Researcher: The target is ribosomal-protein-alanine N-acetyltransferase from unclassified Actinomycetota, possibly just one domain of it: MVAEDTSGDIIGVCELLRGWKDPASAFIHSFYIIKKYRHQGIGRKLLQFVIDMLKASAFNSVSLTVAPDNNAAAKLYLNEGFEIKSILKNEYGPGIDRYLMEKML

The starting nanobody, numbered sequentially along its chain, is: EVQLQESGGGLVQAGGSLRLSCAASGSISSDDFLGWYRQAPGKQREVVAVIMSSGVKLYVDSVKGRFTISRDNAKNTVYLQMNSLKPEDTAVYYCNVRTLGRGPSSEWGKGTLVTVSS

Here is the predicted structure of the unmutated complex.
Amino acid sequence: MVAEDTSGDIIGVCELLRGWKDPASAFIHSFYIIKKYRHQGIGRKLLQFVIDMLKASAFNSVSLTVAPDNNAAAKLYLNEGFEIKSILKNEYGPGIDRYLMEKML
Amino acid sequence: EVQLQESGGGLVQAGGSLRLSCAASGSISSDDFLGWYRQAPGKQREVVAVIMSSGVKLYVDSVKGRFTISRDNAKNTVYLQMNSLKPEDTAVYYCNVRTLGRGPSSEWGKGTLVTVSS
């Protein structure tokens, strides 16, 4: 899923993967809005749209990872009903930790 | 209360183009997403492209660069320009208006068949 502004410039991405072990689970692989367009509610609307689409497609859960120090993204995810499930150590490179967050649908 | 009427479907050869139109009547909220979904035989209905009232456009990755969604607010109409069509694009295409948040609501058009022959 790709977001564009009125000029056709790419301003954001939300990429989805289906769960390897559970086809009713989804994973948000990439989710970002470029800095110029942040704090305008676009990220929240994109995330809400993806959640609604997954519910309509009979998914049971959606998960993602977030850097522990990315407070704005973590707050967004918590506000949308995601919960921190675990900490992934070094899964994305040496010394790179991520929170694993999940929302039941 | 919102009524949606699609047009522009048909038979086209691979590599060809079609333009779908969806005329909306009734009230459309500034918080609504207006756009296109498709359903291929034996598959679930999937999003293709939607447009926010702000003009921000969302595309599924499989159509990015080939399809363009646009909106004419004066005519209360949304368009889907489909270029470089593939047999995999064969589906019934539905226009939809969707309100986000709690108590989700959506209104669907009747659909228009797009068939892409190889």
């Amino acid at each position: 899923m790709v977001a564009e502004d009125t000029s056709g410039d790419i301003i954001g991405v939300c990429e989805l993967l289906r769960g390897w072990k559970d086809p009713a689970s989804a994973f948000i692989h990439s989710f970002y809005i470029i800095k110029k367009y942040r704090h305008q509610g676009i990220g929240r609307k994109l995330l809400q749209f993806v959640i609604d689409m997954l519910k309509a497609s009979a998914f049971n859960s959606v998960s993602l990872t977030v850097a522990p120090d990315n407070n704005a993204a973590a707050k967004l995810y918590l506000n949308e009903g995601f919960e921190i499930k675990s900490i992934l150590k070094n899964e994305y490179g040496p010394g790179i930790d991520r929170y694993l967050m999940e929302k039941m649908l | 209360e919102v009524q949606l009427q699609e047009s522009g479907g048909g038979l086209v050869q691979a590599g060809g183009s079609l333009r779908l139109s969806c005329a909306a009547s009734g009230s459309i909220s500034s918080d609504d997403f207006l756009g296109w979904y498709r359903q291929a035989p034996g598959k679930q209905r999937e999003v293709v492209a939607v447009i926010m009232s702000s003009g921000v456009k969302l595309y599924v990755d499989s159509v990015k660069g080939r399809f363009t969604i646009s909106r004419d607010n004066a005519k209360n109409t949304v368009y889907l320009q489909m270029n470089s069509l593939k047999p995999e694009d064969t589906a019934v295409y539905y226009c939809n208006v969707r309100t986000l948040g709690r108590g989700p609501s959506s209104e669907w058009g009747k659909g228009t068949l797009v068939t892409v022959s190889s």

Modeller: Every structure and outcome here comes from a computational prediction, with nothing measured in a lab.

Researcher: Could Tyr59Phe/Arg98Leu give the binder a tighter hold on the target?

Modeller: Yes, a tighter hold is predicted, so this becomes the incumbent. In CDR3, Arg98 forms a salt bridge with the target's Asp52, whereas Leu98 lies against its helix at Phe49, Asp52 and Met53. That largely greasy patch plausibly suits leucine, though the two changes aren't separated. In CDR2, Phe59 keeps tyrosine's backbone hydrogen bond to target Val2 and its contact with Glu4.

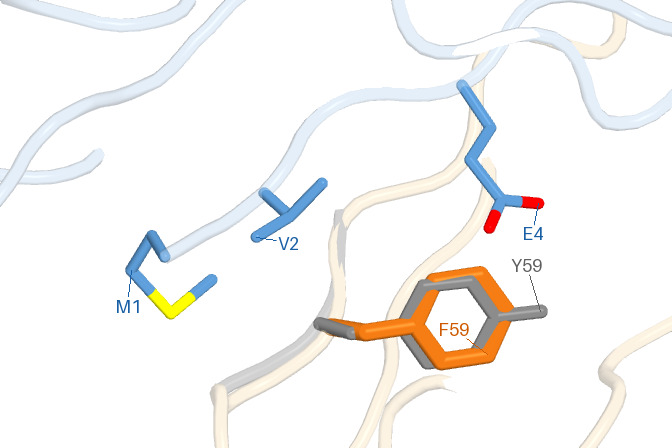
Tyr59Phe beside target Met1, Val2 and Glu4, with the old side chain gray, the new one orange and the target's residues blue. Throughout, dashed lines are the polar contacts of just the one model drawn; the description keeps to bonds found in a majority of the models.

Researcher: What happens to binding if we go with Val56Ile?

Modeller: It improves in the prediction, and we keep the change. This CDR2 side chain shifts from the target's strand residue Ile11 to its helix residue Ile42. The extra carbon probably helps it reach into that hydrophobic spot.

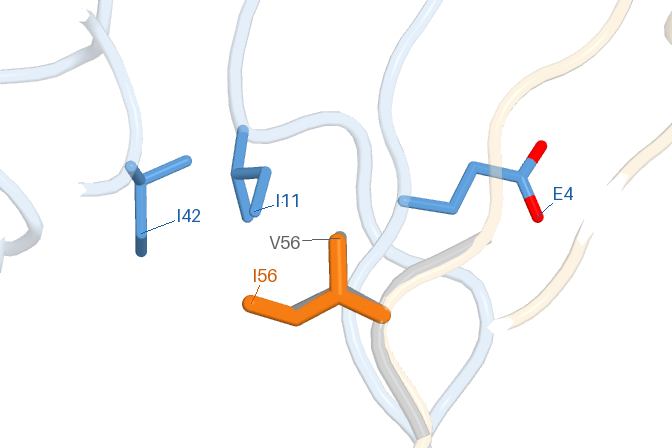
Val56Ile with target Glu4, Ile11 and Ile42.

Researcher: Evaluate Val50Ile/Ser54Ala/Leu98Tyr: better binder, worse binder, or equivalent?

Modeller: A far worse predicted binder. Tyr98 hydrogen-bonds to target Asp52 but gives up Met53, while the binder's Phe33 loses target Phe49 and its Tyr37 loses Met53. The larger ring may disturb that hydrophobic cluster. In CDR2, position 50 still meets target Phe49 and position 54 still only grazes Thr6.

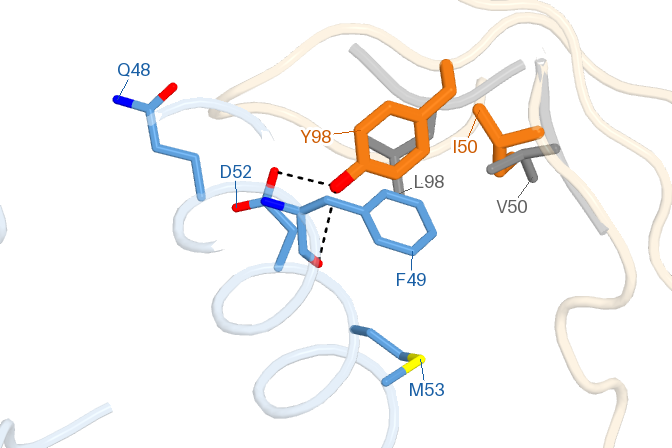
Leu98Tyr and Val50Ile with target Gln48, Phe49, Asp52 and Met53.

Researcher: Tell me whether Lys57Phe leaves the binder binding better or worse than the incumbent.

Modeller: Worse, by the prediction. This CDR2 residue keeps its backbone bond to target Glu4, and the ring adds contact with the loop residues Asp5 and Thr6. However, the binder's Asp61 loses its hydrogen bond to the backbone of target Met1, which may offset the gain.

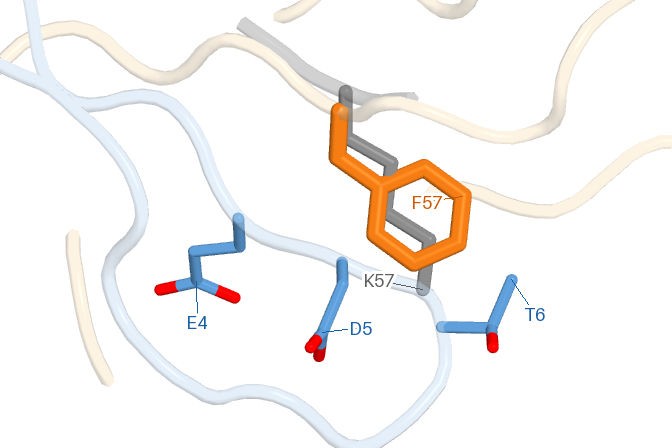
Lys57Phe with target Glu4, Asp5 and Thr6.

Researcher: Could Lys57Phe/Leu58Val/Phe59Tyr tighten the hold?

Modeller: Yes, the modelled hold is tighter, and this is the new incumbent. Phe57 again covers target Asp5 and Thr6. The smaller Val58 retains Met1, Ala3 and Leu46 but lets go of Phe49, and Tyr59 makes the same contacts as phenylalanine. The binder's Met52 gains target Leu46, and its Phe33 gains Lys45. Since Phe57 alone is unfavorable, its neighbors evidently matter; perhaps valine lets CDR2 settle closer.

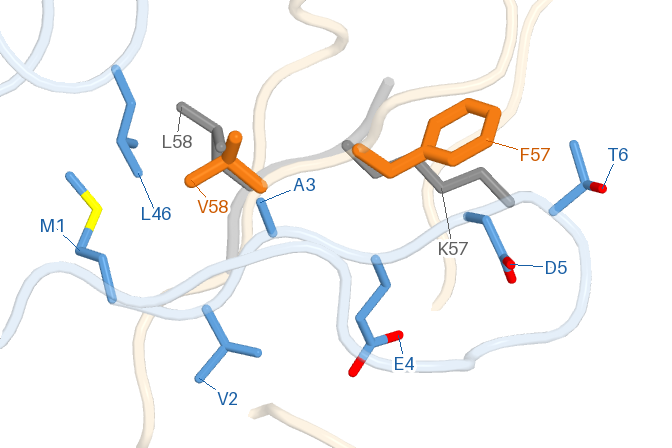
Leu58Val and Lys57Phe with target Met1 through Thr6 and Leu46.

Researcher: What happens to binding with Phe33Tyr/Gly55Ser/Thr99Ser?

Modeller: Predicted binding gets much weaker. In CDR1, Phe33 rests on the target's Lys45 and Phe49, but Tyr33 merely brushes Lys45. Position 55 in CDR2 and position 99 in CDR3 make only glancing contact before and after, so the lost ring packing is the visible suspect.

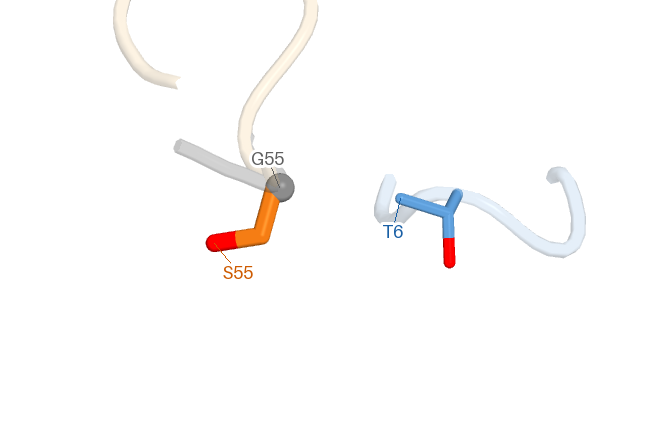
Gly55Ser with target Thr6.

Researcher: Evaluate just Phe33Tyr/Thr99Ser: better, worse or equivalent?

Modeller: Far worse again in the model, so the drop doesn't require Ser55. Tyr33 loses the same packing, and the binder's Val47, Met52 and Leu100 part from target Met1, Leu46 and Lys45, respectively. That suggests loosening across the interface.

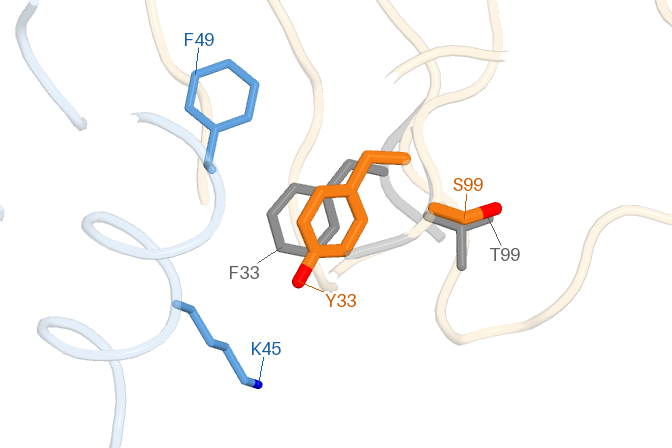
Phe33Tyr and Thr99Ser with target Lys45 and Phe49.

Researcher: Tell me whether Ile56Val/Phe57Lys/Val58Leu does better or worse than the incumbent.

Modeller: Much worse, as computed. Val56 reaches neither of the target isoleucines, Ile11 and Ile42, that Ile56 now touches, and Lys57 gives up Asp5 and Thr6. Leu58 regains target Phe49, but the binder's Met52 loses Leu46. Overall, CDR2 seems to fit less snugly.

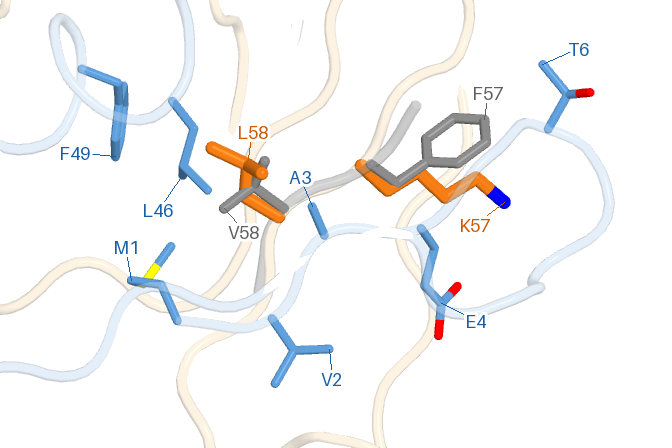
Val58Leu and Phe57Lys with target Met1 through Glu4, Thr6, Leu46 and Phe49.

Researcher: Could Phe33Val/Gly55Asp/Ile56Val give a tighter hold?

Modeller: No, a far looser one is expected. Val33 loses target Lys45 and scarcely reaches Phe49, while Val56 keeps Ile11 but loses Ile42. Asp55 also puts a negative charge near the target's Glu4 and Asp5. Any of these could hurt, and new backbone hydrogen bonds elsewhere don't compensate.

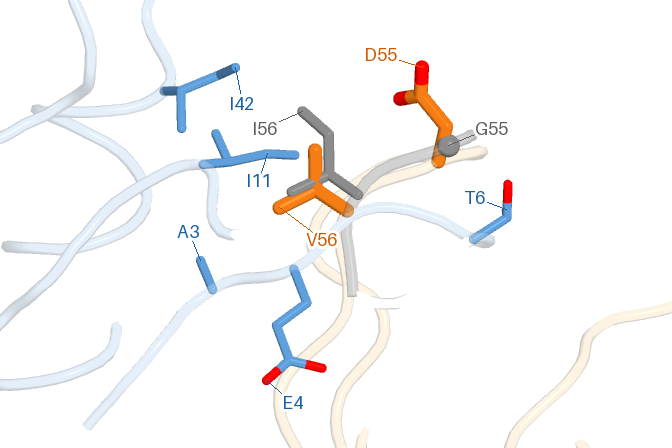
Ile56Val and Gly55Asp with target Ala3, Glu4, Thr6, Ile11 and Ile42.

Researcher: What happens if we go with Ile56Asp/Val58Leu/Tyr59Arg?

Modeller: Predicted binding weakens sharply. The binder can't be placed reliably, so there are no new contacts to read. Putting a charge where Ile56 meets two target isoleucines is a plausible cause, though the ring lying on target Glu4 is gone too.

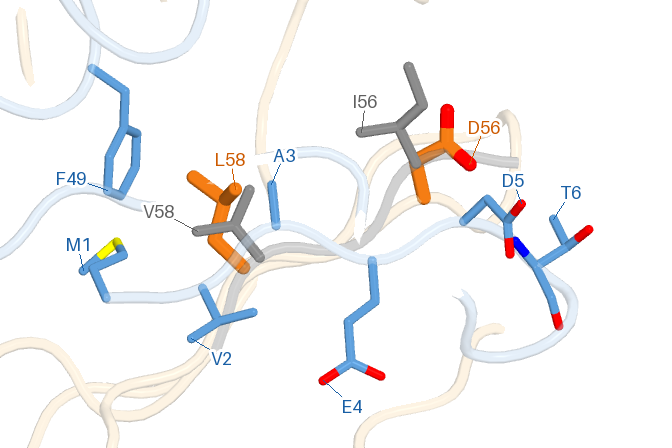
Val58Leu and Ile56Asp with target Met1 through Thr6 and Phe49.

Researcher: Evaluate Phe33Tyr alone.

Modeller: A worse predicted binder. The ring again leaves target Phe49 and only skims Lys45, suggesting that this site accommodates a hydroxyl poorly. The drop is smaller than with Thr99Ser included, so that change appears to cost something too, although its slight contact with target Asp52 doesn't explain why.

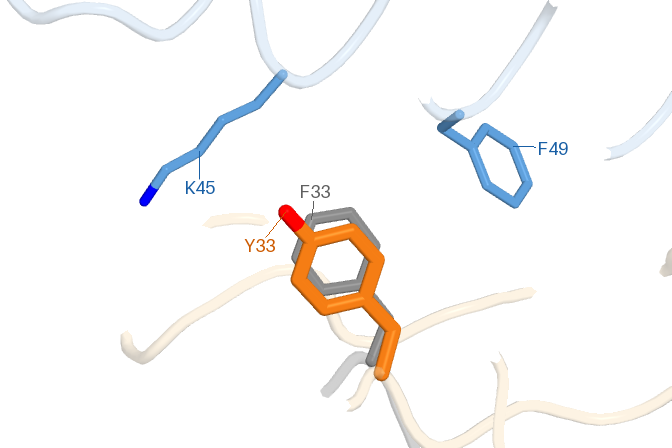
Phe33Tyr with target Lys45 and Phe49.

Researcher: Tell me whether Gly55Ala/Phe57Leu/Tyr59Gly leaves binding better or worse.

Modeller: Far worse, according to the prediction. Gly59 loses the backbone bond to target Val2 and the packing on Glu4. Leu57 keeps its backbone bond but misses Asp5 and Thr6, while Ala55 stays peripheral. Glycine's flexibility may weaken the pairing with the target's strand, and the binder's Met52 and Val58 both lose target Leu46.

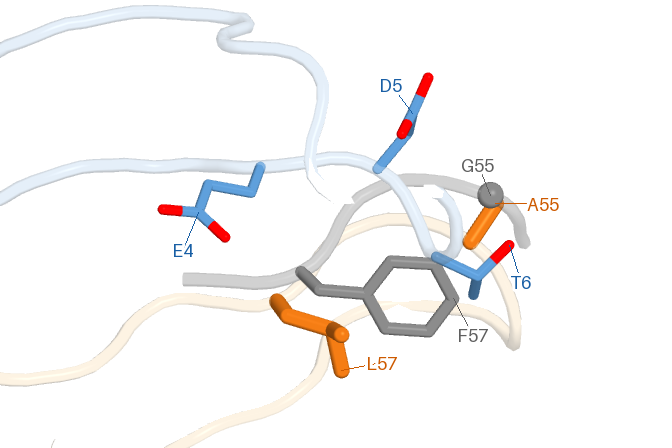
Phe57Leu and Gly55Ala with target Glu4, Asp5 and Thr6.

Researcher: Could Phe57Lys/Val58Leu strengthen the hold?

Modeller: No, the predicted hold is looser. Lys57 drops target Asp5 and Thr6, and although Leu58 recovers Phe49, the binder's Met52 loses Leu46 and its Phe33 loses Lys45. Tyr59 is still present, so Phe57 and Val58 appear valuable as a pair. The loss is milder than when Ile56Val comes too, which supports keeping isoleucine.

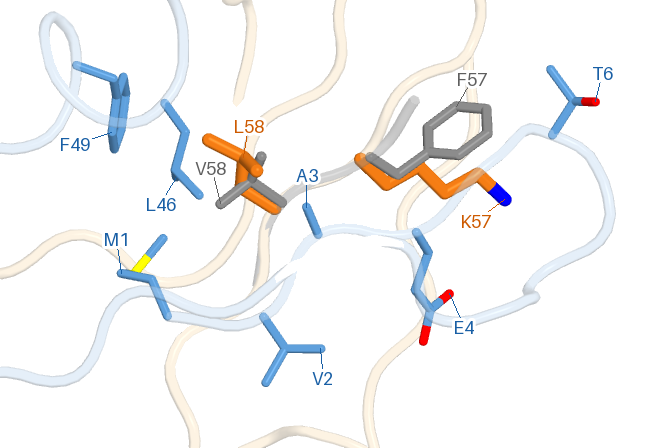
Val58Leu and Phe57Lys with target Met1 through Glu4, Thr6, Leu46 and Phe49.

Researcher: What happens to binding with Phe57Ile/Val58Leu/Leu98Arg?

Modeller: It gets much weaker in the model, with no dependable bound arrangement. This step breaks up the Phe57 and Val58 pair and replaces the leucine on target Phe49 and Met53 with a charged residue. Both could matter, but I can't divide the blame.

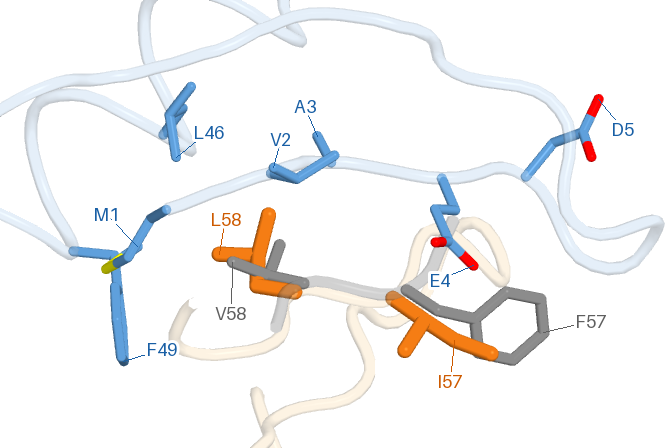
Val58Leu and Phe57Ile with target Met1 through Asp5, Leu46 and Phe49.

Researcher: Evaluate Phe33Tyr/Leu34Val: better, worse or equivalent?

Modeller: A worse binder is predicted. Tyr33 has no stable contact with the target, and neither leucine nor valine has one at the adjacent CDR1 position. The result resembles Phe33Tyr alone, pointing again to the lost packing on target Lys45 and Phe49.

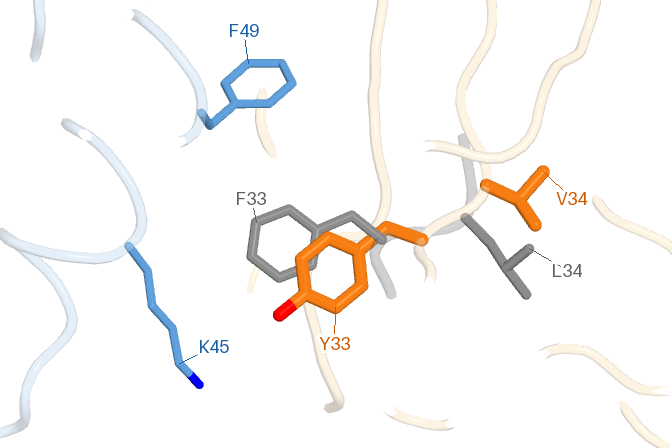
Phe33Tyr and Leu34Val with target Lys45 and Phe49.

Researcher: Tell me whether Gly55Arg/Phe57Trp/Gly103Ser binds better or worse than the incumbent.

Modeller: Much worse, as modelled. Trp57 preserves phenylalanine's contacts, Arg55 forms no salt bridge with the nearby target acids, and Ser103 in CDR3 loses a faint touch on Asp52. Those contacts explain little. Elsewhere, the binder's Val58 loses target Leu46 and its Asp61 loses the bond to Met1, so added bulk may shift CDR2.

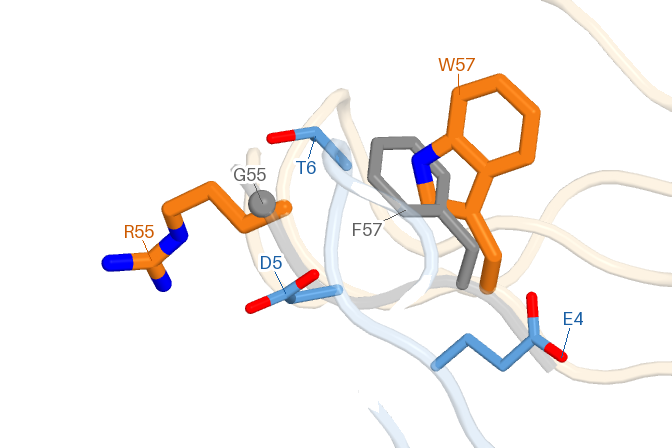
Phe57Trp and Gly55Arg with target Glu4, Asp5 and Thr6.

Researcher: Could Asp31Phe give the binder a tighter hold?

Modeller: No, the prediction is far looser, and the binder's placement becomes uncertain. Asp31 in CDR1 has no consistent target contact in the incumbent, so contacts don't explain this. It does form a salt bridge with target Lys45 in some related designs, and its charge or its effect on loop shape may matter.

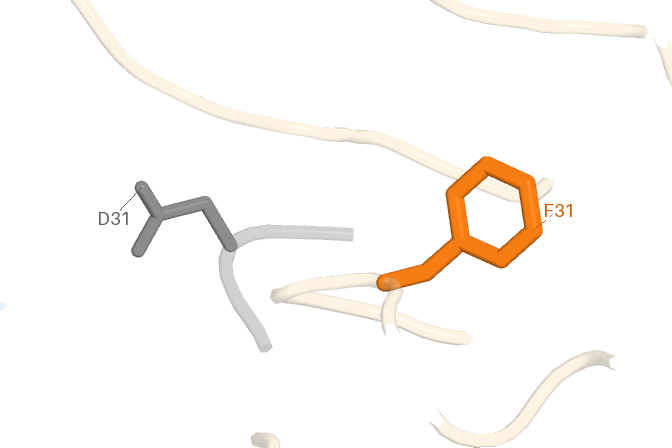
Asp31Phe, with the variant laid onto the earlier design's pose and no target residue close enough to draw.

Researcher: What happens if we go with Phe57Lys/Leu98Arg/Thr99Ser?

Modeller: Expected binding falls steeply, and no trustworthy pose emerges. The changes remove the ring on target Asp5 and Thr6 and the leucine on Phe49 and Met53. Lys57 and Arg98 are both in the starting design, so they may simply suit these altered surroundings poorly, and Ser99 could contribute.

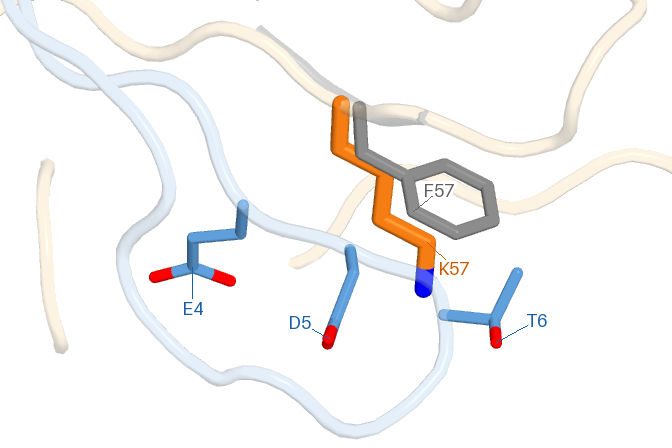
Phe57Lys with target Glu4, Asp5 and Thr6.

Researcher: Which design is best overall?

Modeller: The incumbent from the fifth step, carrying Val56Ile/Lys57Phe/Leu58Val/Arg98Leu relative to the start: EVQLQESGGGLVQAGGSLRLSCAASGSISSDDFLGWYRQAPGKQREVVAVIMSSGIFVYVDSVKGRFTISRDNAKNTVYLQMNSLKPEDTAVYYCNVLTLGRGPSSEWGKGTLVTVSS

Its predicted binding is far better than the starting design's, with moderate confidence in the modelled interface.

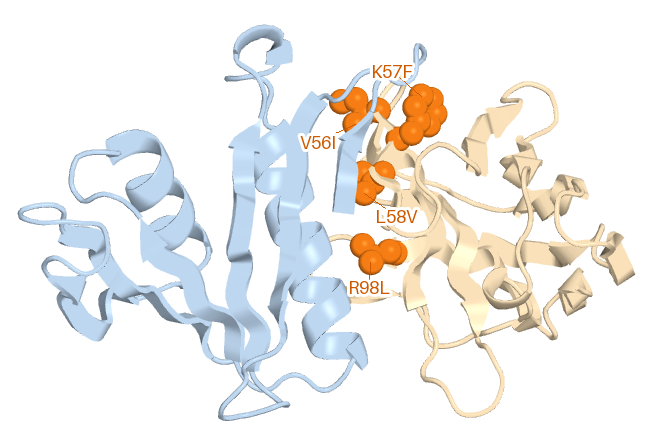
The whole final complex, with the target pale blue, the binder pale orange and side chains that differ from the start as orange spheres.

Researcher: What does this target want from a binder?

Modeller: The predictions favor a CDR2 that pairs with the target's first strand, through backbone bonds from binder positions 57 and 59 to Glu4 and Val2. They favor isoleucine at 56 against target Ile11 and Ile42, phenylalanine at 57 together with a compact valine at 58, and an aromatic ring at 59.

Along the target's helix from Lys45 to Met53, they favor mostly hydrophobic cover: Phe33 without a hydroxyl and leucine at 98, supported by the binder's Tyr37, Val50, Met52 and Leu100. Asp31 and Thr99 look worth keeping despite their scant contact.

Designs fare poorly with valine or aspartate at 56, glycine at 59, tyrosine or arginine at 98, or any tried replacement of Gly55, although most of that evidence comes from combined changes. Judge neighboring CDR2 changes together, because a side chain predicted to hurt alone can belong to the best combination.